# Antibody Fv mutants against a TRASH domain-containing protein

Target, a TRASH domain-containing protein: MFCRHSRHKHETETNDKTKDPVCGMVIDREKAVSKSEYMGKTYYFCSLDCKKTFDENPEKYLKKRSSASGHSCC

Starting Fv, numbered sequentially along each of VH and VL: VH: QVQLVQSGGGVVQPGRSLKLSCLASGYNIDDDFMNWVKQRPGRGLEWIGRIITILNSTHYNQDFKDRFTISRDKSKNTLYLQMNSLRPEDTAVYYCARGDKSEIYDWGQGTLVTVSS VL: DIQMTQSPSTLSASVGDRVTITCKASENVYDEVSWYQQKPGKAPKLLIYGADSLDTGVPSRFSGSGSGTDFTLTISSLQPDDFATYYCGQSYNVLRTFGQGTKVEVK

Co-folded model of the target and the binder:
């Protein structure tokens, strides 16, 4: 069976826009309320509550949906 | 297995209020986004809003924002929709639905609300 | 608001037919489109998410494609269980919106 990442998803992150990893709101990076560094990547938030929630458990908000995410191989 | 069991529907007169309930089992509602979706008879789906349960943060379709309120009770693992100032066009089936920031993937059975004199 | 426009509104088909339903977004939603199936008296069921990813347990005869503004749901060989109404929906922004639906009915 085909064993590669089968999704060619367009990321919503562009030069000037990104998604808050907690609430999913699309924000301009310039207008983000706050940000966090995690494992070498910068994440931007629409609110301080979202930042606080992310910082408490970053991996929860970075994981893709496990039953349907990228495991299309073998 | 995740189940969303809805209750609280019925027939009410215009101008009255009604509170719908959605009981979750098989998971803790704190882990997900909980949504309400309206479907008028013979019509399509209309998103009402959601609550990000861990944040207690709500977002609404502007068409409903002034009359409908989403809340939850963590100790009862239950989601609510408070509907005020009901109108005949609010006659619909109302679904609660579990999702994440990207998708809506588990739906309750729906609750019929009928608003008529 | 991002408007989702489905075509056709109603589709008559026979078992074994290839069925194609399209959905057009009023602005770029990247791949943030899902497809739902709904039978009378039942809740919607997620079929496709992320434009082209099948939800768990969905038969392989269903497929999705597209990006940006133009999206397609395809049923390669229609089965009796597939007569239903299908909705697209976008999740690009917080305000979720759905297409008006496509009823697939027996010819």
């Amino acid at each position: 069976m085909f064993c590669r990442h089968s999704r060619h998803k367009h990321e919503t992150e562009t030069n000037d826009k990104t998604k808050d990893p907690v609430c999913g709101m699309v924000i301009d990076r310039e207008k983000a309320v706050s940000k966090s560094e995690y494992m070498g990547k910068t994440y931007y938030f629409c609110s301080l509550d979202c930042k606080k929630t992310f910082d408490e458990n970053p991996e929860k908000y970075l994981k893709k949906r496990s039953s349907a995410s990228g495991h299309s191989c073998c | 297995q995740v189940q969303l069991v809805q209750s609280g529907g019925g027939v009410v007169q215009p101008g009255r209020s009604l509170k719908l309930s959605c009981l979750a089992s098989g998971y803790n509602i704190d882990d997900d986004f909980m949504n309400w979706v309206k479907q008028r008879p013979g019509r399509g789906l209309e998103w009402i809003g959601r609550i990000i349960t861990i944040l207690n943060s709500t977002h609404y379709n502007q068409d409903f924002k002034d009359r409908f309120t989403i809340s939850r009770d963590k100790s009862k693992n239950t989601l609510y929709l408070q509907m005020n100032s009901l109108r005949p066009e609010d006659t619909a089936v109302y679904y609660c639905a579990r999702g994440d920031k990207s998708e809506i993937y588990d739906w309750g059975q729906g609750t019929l609300v009928t608003v008529s004199s | 608001d991002i408007q989702m426009t489905q075509s056709p509104s109603t589709l008559s088909a026979s078992v074994g037919d290839r069925v194609t339903i399209t959905c057009k977004a009023s602005e770029n939603v990247y791949d943030e489109v899902s497809w739902y199936q709904q039978k009378p008296g039942k809740a919607p069921k997620l079929l496709i998410y992320g434009a082209d990813s099948l939800d768990t347990g969905v038969p392989s005869r269903f497929s999705g494609s597209g990006s940006g503004t133009d999206f397609t749901l395809t049923i390669s060989s229609l089965q009796p269980d597939d007569f239903a109404t299908y909705y697209c929906g976008q999740s690009y922004n917080v305000l979720r919106t759905f297409g008006q639906g496509t009823k697939v009915e027996v010819k």

All structures and changes in binding came from computational prediction, and none was measured at the bench.

## VH Asp30Tyr + VL Asp31Ser + VL Gly50Trp

Against the target, VH Asp30Tyr + VL Asp31Ser + VL Gly50Trp made for an essentially unchanged binder in the prediction, and the starting Fv remained the running best. In CDR-L1, VL Asp31 had rested against target Lys9, whereas the serine contacted and hydrogen-bonded to neighbouring His8. VL Trp50 only grazed His8 despite its bulk, and VH Tyr30 lost the aspartate's marginal contact with target Lys60. The Fv repositioned, bringing VH Asp31 against target Lys60 and VH Ile54 against target Thr53, with no net benefit.

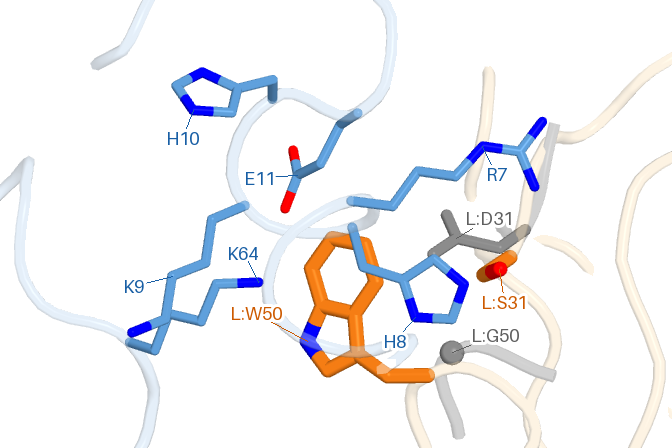
VL Asp31Ser and VL Gly50Trp near target Arg7, His8 and Lys9, with old side chains gray, new ones orange and target residues blue. In every panel, a dashed line is a polar contact in that particular model; only those that persist from model to model count as bonds in the text.

## VL Glu32Asp

VL Glu32Asp yielded a binder that was predicted to grip the target more firmly than the running best, and it was carried forward. This CDR-L1 residue kept its salt bridge to Lys19, on a target strand, and exchanged contact with target Thr12 for a hydrogen bond to His10. Nearby, VL Asn93 settled against target Val26 and hydrogen-bonded to its backbone. VL Tyr49 gained a bond to the target Ser66 backbone, while VL Ser91 lost its backbone bond to Lys19. Shortening the acid by one methylene may have let the light chain seat better without giving up the charge pair.

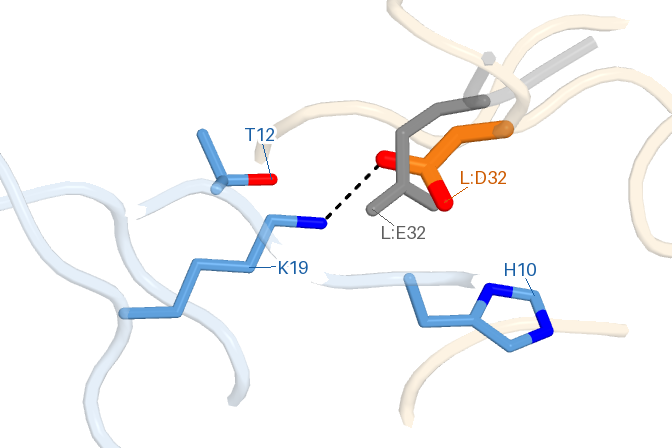
VL Glu32Asp with target His10, Thr12 and Lys19.

## VH Phe33Ile + VH Ser102Asp + VL Asn93Met

After VH Phe33Ile + VH Ser102Asp + VL Asn93Met, the binder was expected to bind much as before, and the mutant was set aside. VH Ile33 gave up the ring's contact with target Cys23 and only brushed Val22. VH Asp102 made no lasting contact, and VL Met93 lost the hydrogen bond to target Val26. VH Lys101 also lost its bonds to the target Pro21 and Tyr61 backbones, and VL Tyr49 left target Arg65. A new contact between VL Tyr30 and target His10 hardly explained why these losses were tolerated.

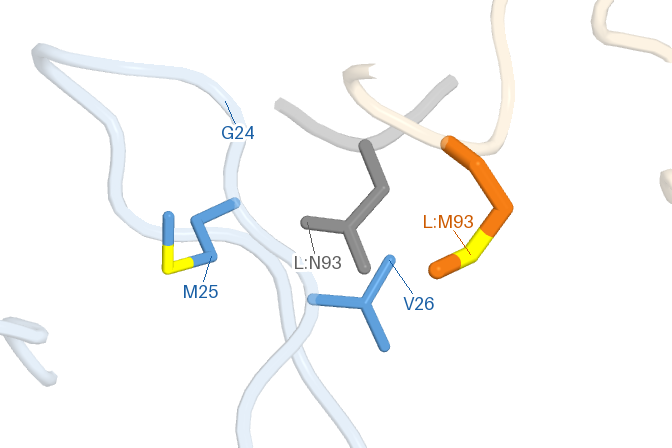
VL Asn93Met beside target Gly24, Met25 and Val26.

## VH Thr53Ser + VH Ser57Met + VH Tyr105Phe

VH Thr53Ser + VH Ser57Met + VH Tyr105Phe made for a better predicted binder and became the running best. In CDR-H2, VH Met57 reached Cys50 on a target helix, where the short serine had found no partner. VH 53 stayed clear of the target with either side chain. In CDR-H3, VH Phe105 lay against target Arg65 as the tyrosine had, so that contact did not need the hydroxyl. Added nonpolar contact from the methionine was a plausible source of the gain, although the three mutations were not separated.

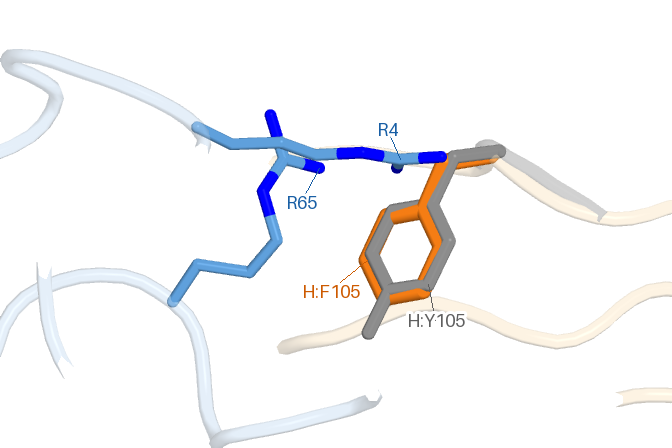
VH Tyr105Phe with target Arg4 and Arg65, the old binder superposed on the new pose.

## VH Glu103Leu

VH Glu103Leu yielded a binder modelled to hold the target about as firmly as the running best did, and it was not kept. The CDR-H3 glutamate had only skimmed target Arg65, while leucine made fuller contact. That packing may have merely compensated for removing a negative charge near the arginine.

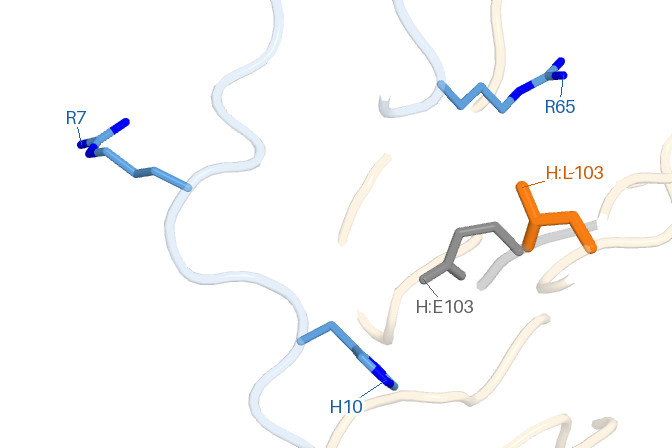
VH Glu103Leu with target Arg7, His10 and Arg65.

## VL Asp55Glu + VL Thr56Trp + VL Tyr92Ile

After VL Asp55Glu + VL Thr56Trp + VL Tyr92Ile, predicted binding was looser, and the running best stood. CDR-L2 actually gained contacts: VL Glu55 turned a marginal approach to target Arg65 into a salt bridge, and VL Trp56 reached target Ala68. In CDR-L3, VL Ile92 retained the backbone hydrogen bond to target Lys19, but it lay against His10 instead of covering Lys19 and Val26. Losing the broad aromatic ring may have outweighed the additions.

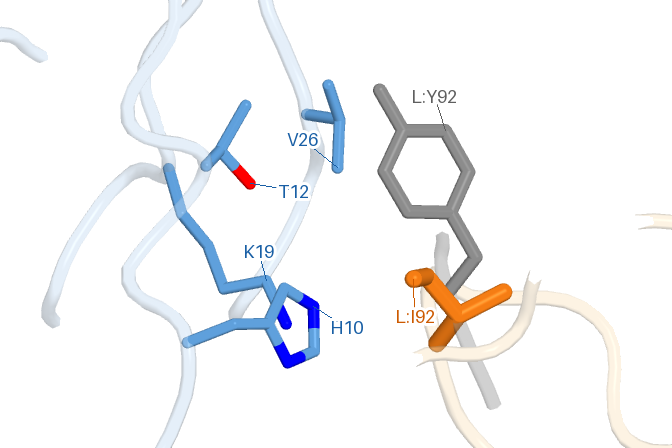
VL Tyr92Ile with target His10, Thr12, Lys19 and Val26.

## VH Arg50Phe + VH Arg98Ser + VL Tyr92Ser

Against the target, VH Arg50Phe + VH Arg98Ser + VL Tyr92Ser made for a worse computed binder and was discarded. Phenylalanine could not replace the hydrogen bond from VH Arg50 to the target Cys23 backbone. VL Ser92 kept its main-chain bond to target Lys19 but was too small to cover Lys19 and Val26. VH 98 had no steady contact before or after. The Fv moved, placing VH Ile54 against target Thr53 and VH Leu55 against target Cys50. Either the lost bond or the lost ring could have accounted for the decline.

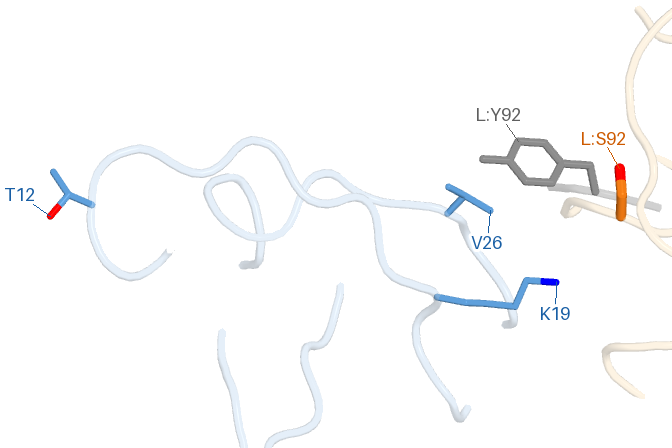
VL Tyr92Ser with target Thr12, Lys19 and Val26.

## VL Asn93Leu

VL Asn93Leu yielded a binder predicted to grip less firmly than the running best, which stayed in place. Leucine is close to asparagine in size but lacks the amide that had hydrogen-bonded to the target Val26 backbone. It made only glancing contact with Val26, and the binding pose changed. This single mutation suggested that the exposed strand backbone preferred a polar partner, although the earlier methionine had been tolerated alongside other changes.

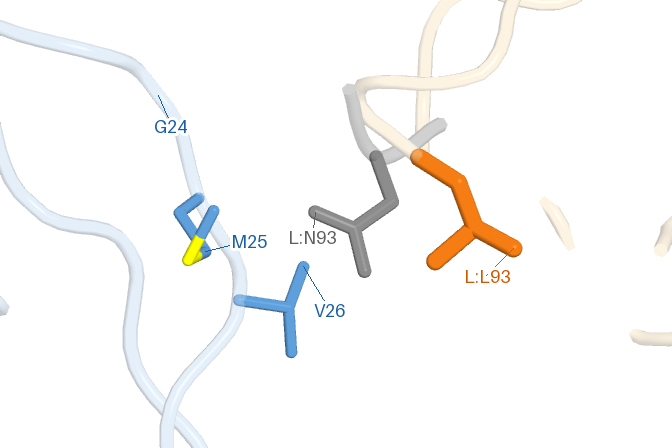
VL Asn93Leu beside target Gly24, Met25 and Val26.

## VH Phe105Trp

After VH Phe105Trp, the binder was expected to bind about as before, so phenylalanine was retained. The indole rested against target Arg65 just as the smaller ring had, while the Fv adjusted and VH Lys101 gained contact with target Cys23. An aromatic face suits an arginine side chain, but enlarging it apparently added little.

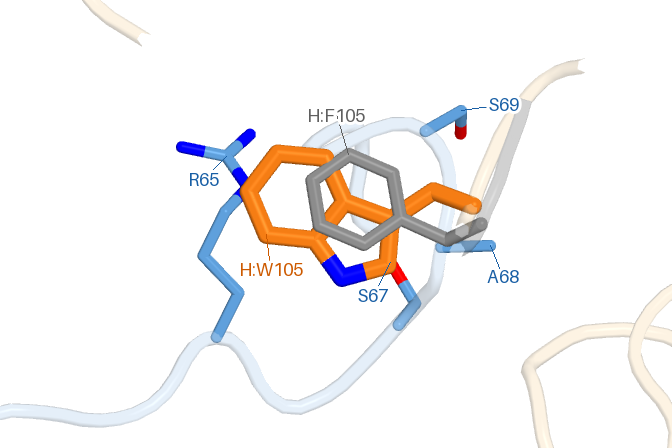
VH Phe105Trp with target Arg65, Ser67, Ala68 and Ser69, the old binder superposed on the new pose.

## VL Asp31Ser + VL Thr56Trp + VL Asn93Phe

VL Asp31Ser + VL Thr56Trp + VL Asn93Phe made for a worse binder in the prediction and was dropped. VL Ser31 lost the aspartate's faint contact with target His10, and VL Trp56 now met His71 near the target's C-terminus. VL Phe93 neither bonded to nor lay against target Val26, and the Fv sat differently. The decline was consistent with the leucine result at VL 93, though the other mutations may have contributed.

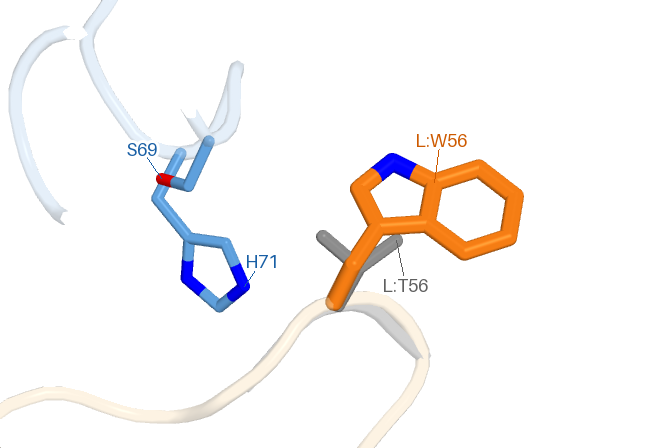
VL Thr56Trp with target Ser69 and His71, the old binder superposed on the new pose.

## VL Asn93Arg

VL Asn93Arg yielded a binder modelled to grip far less firmly than the running best, and it was rejected. Both the hydrogen bond and the packing at target Val26 disappeared, the arginine found no stable partner, and the Fv was displaced. Polarity alone was evidently insufficient. A long cationic side chain probably fitted poorly where a short neutral amide had met the backbone.

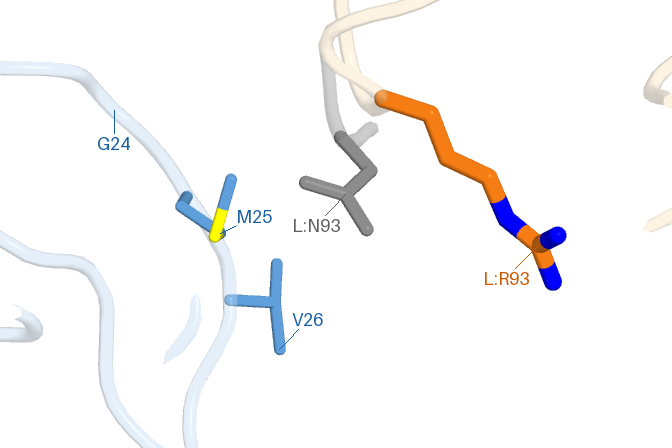
VL Asn93Arg beside target Gly24, Met25 and Val26.

## VH Asp100Glu + VL Ser53Asn + VL Asp55Asn

After VH Asp100Glu + VL Ser53Asn + VL Asp55Asn, predicted binding was much looser, leaving the running best unchanged. Locally, contacts increased. VH Glu100 lay against target Arg65 and VL Asn55 hydrogen-bonded to it, where both aspartates had been marginal, and VL Asn53 brushed target Ser67. However, the Fv reoriented: VH Lys101 came away from target Pro21 and Gly24, and VL Asn93 lost its bond to target Val26. Contacts with the target's tail seemed to have come at the expense of the central site.

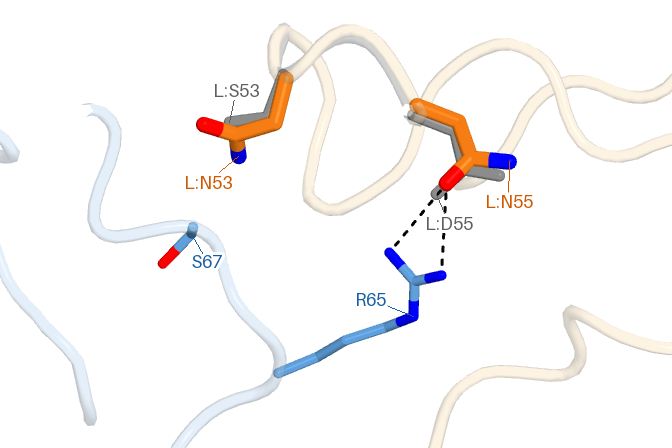
VL Asp55Asn and VL Ser53Asn with target Arg65 and Ser67, the old binder superposed on the new pose.

## VH Asn28Asp + VH Ile52Leu + VL Arg96Thr

Against the target, VH Asn28Asp + VH Ile52Leu + VL Arg96Thr made for a better computed binder and became the running best. In CDR-H2, VH Leu52 contacted target Val22, whereas the isoleucine had contacted Cys23. As the Fv resettled, VH Met57 moved onto target Cys23, VH Leu55 onto Cys50 and VH Glu103 onto Arg65, while VL Tyr92 lost its packing against Lys19. Neither VH 28 nor VL 96 engaged the target before or after. Better nonpolar fit around the cysteines may have helped, as may the added net negative charge facing a basic target surface.

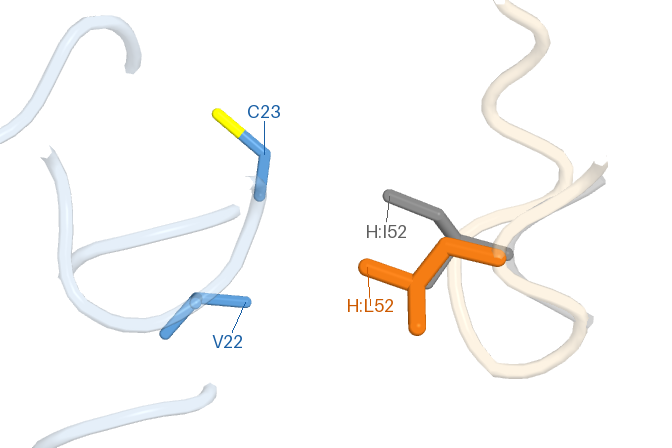
VH Ile52Leu with target Val22 and Cys23, the old binder superposed on the new pose.

## VH Phe33Pro + VH Met57Ser + VH Phe105Tyr

VH Phe33Pro + VH Met57Ser + VH Phe105Tyr yielded a binder expected to hold the target far less firmly than the running best, and it was not pursued. The complex could not be placed reliably, so its contacts were unknown. The mutations removed two side chains that had covered target Cys23, VH Phe33 and VH Met57, and restored the hydroxyl on the ring facing target Arg65. Serine and tyrosine had both been compatible with earlier poses, which cast suspicion on proline distorting CDR-H1 or on the double loss at Cys23.

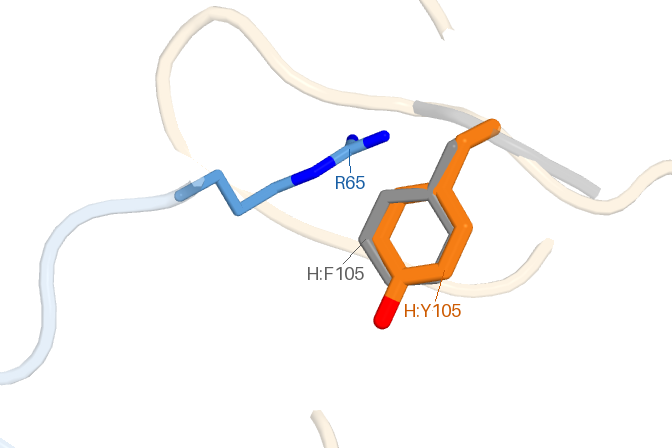
VH Phe105Tyr with target Arg65.

## VH Ser102Asn

After VH Ser102Asn, predicted binding was about as before, and the serine was kept. This CDR-H3 position went from no lasting contact to a light touch on target Lys19, while VL Asp31 lost its packing against target Lys9. Together with the earlier aspartate, this suggested that VH 102 contributed little.

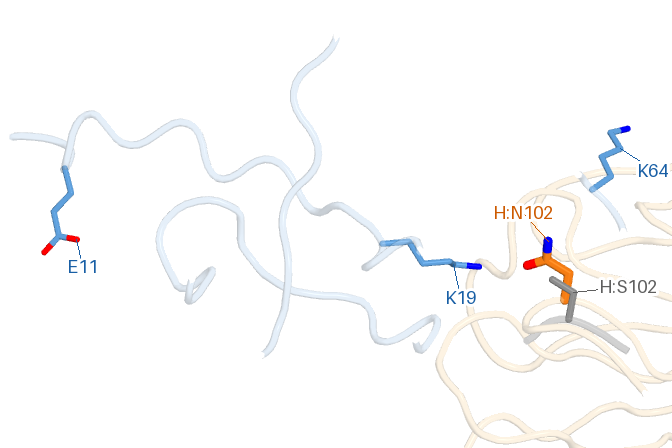
VH Ser102Asn with target Glu11, Lys19 and Lys64.

## The overall best design

The best design carried VH Asn28Asp + Ile52Leu + Thr53Ser + Ser57Met + Tyr105Phe and VL Glu32Asp + Arg96Thr. It was predicted to bind far better than the starting Fv, with a confidently modelled interface.

Final sequence: VH: QVQLVQSGGGVVQPGRSLKLSCLASGYDIDDDFMNWVKQRPGRGLEWIGRILSILNMTHYNQDFKDRFTISRDKSKNTLYLQMNSLRPEDTAVYYCARGDKSEIFDWGQGTLVTVSS VL: DIQMTQSPSTLSASVGDRVTITCKASENVYDDVSWYQQKPGKAPKLLIYGADSLDTGVPSRFSGSGSGTDFTLTISSLQPDDFATYYCGQSYNVLTTFGQGTKVEVK

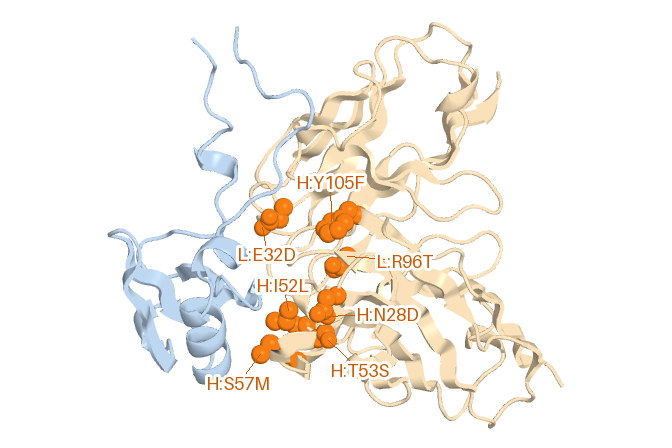
The whole final complex, with the target pale blue, the binder pale orange and side chains differing from the start as orange spheres.

## What the predictions favored

The interface centred on target Lys19 to Val26. The predictions favored nonpolar cover for target Val22 and Cys23 from VH Phe33, Leu52 and Met57, extended by VH Ile54 and Leu55 onto the target helix bearing Asp49, Cys50 and Thr53. Exposed target backbone was met by hydrogen-bonding side chains: VH Arg50 at Cys23, VH Lys101 at Pro21 and Tyr61, and VL Asn93 at Val26. VL Tyr92 and Val94 covered the adjoining strand surface.

Acids faced the target's basic residues: VL Asp32 paired with Lys19, VL Asp52 with Lys9, VH Asp31 with Lys60, and VH Glu103 and VL Asp55 with Arg65. Target Arg65 also lay against VL Tyr49 and an aromatic ring at VH 105, where phenylalanine sufficed.

The clearest preferences, each isolated by a single mutation, were for the shorter acid at VL 32 and for asparagine over leucine and especially arginine at VL 93. Combined mutants argued more tentatively against replacing VL Tyr92 or VH Arg50, and against stripping the cover from target Cys23. Extra contacts with the target's tail brought no predicted gain when the central contacts were disturbed.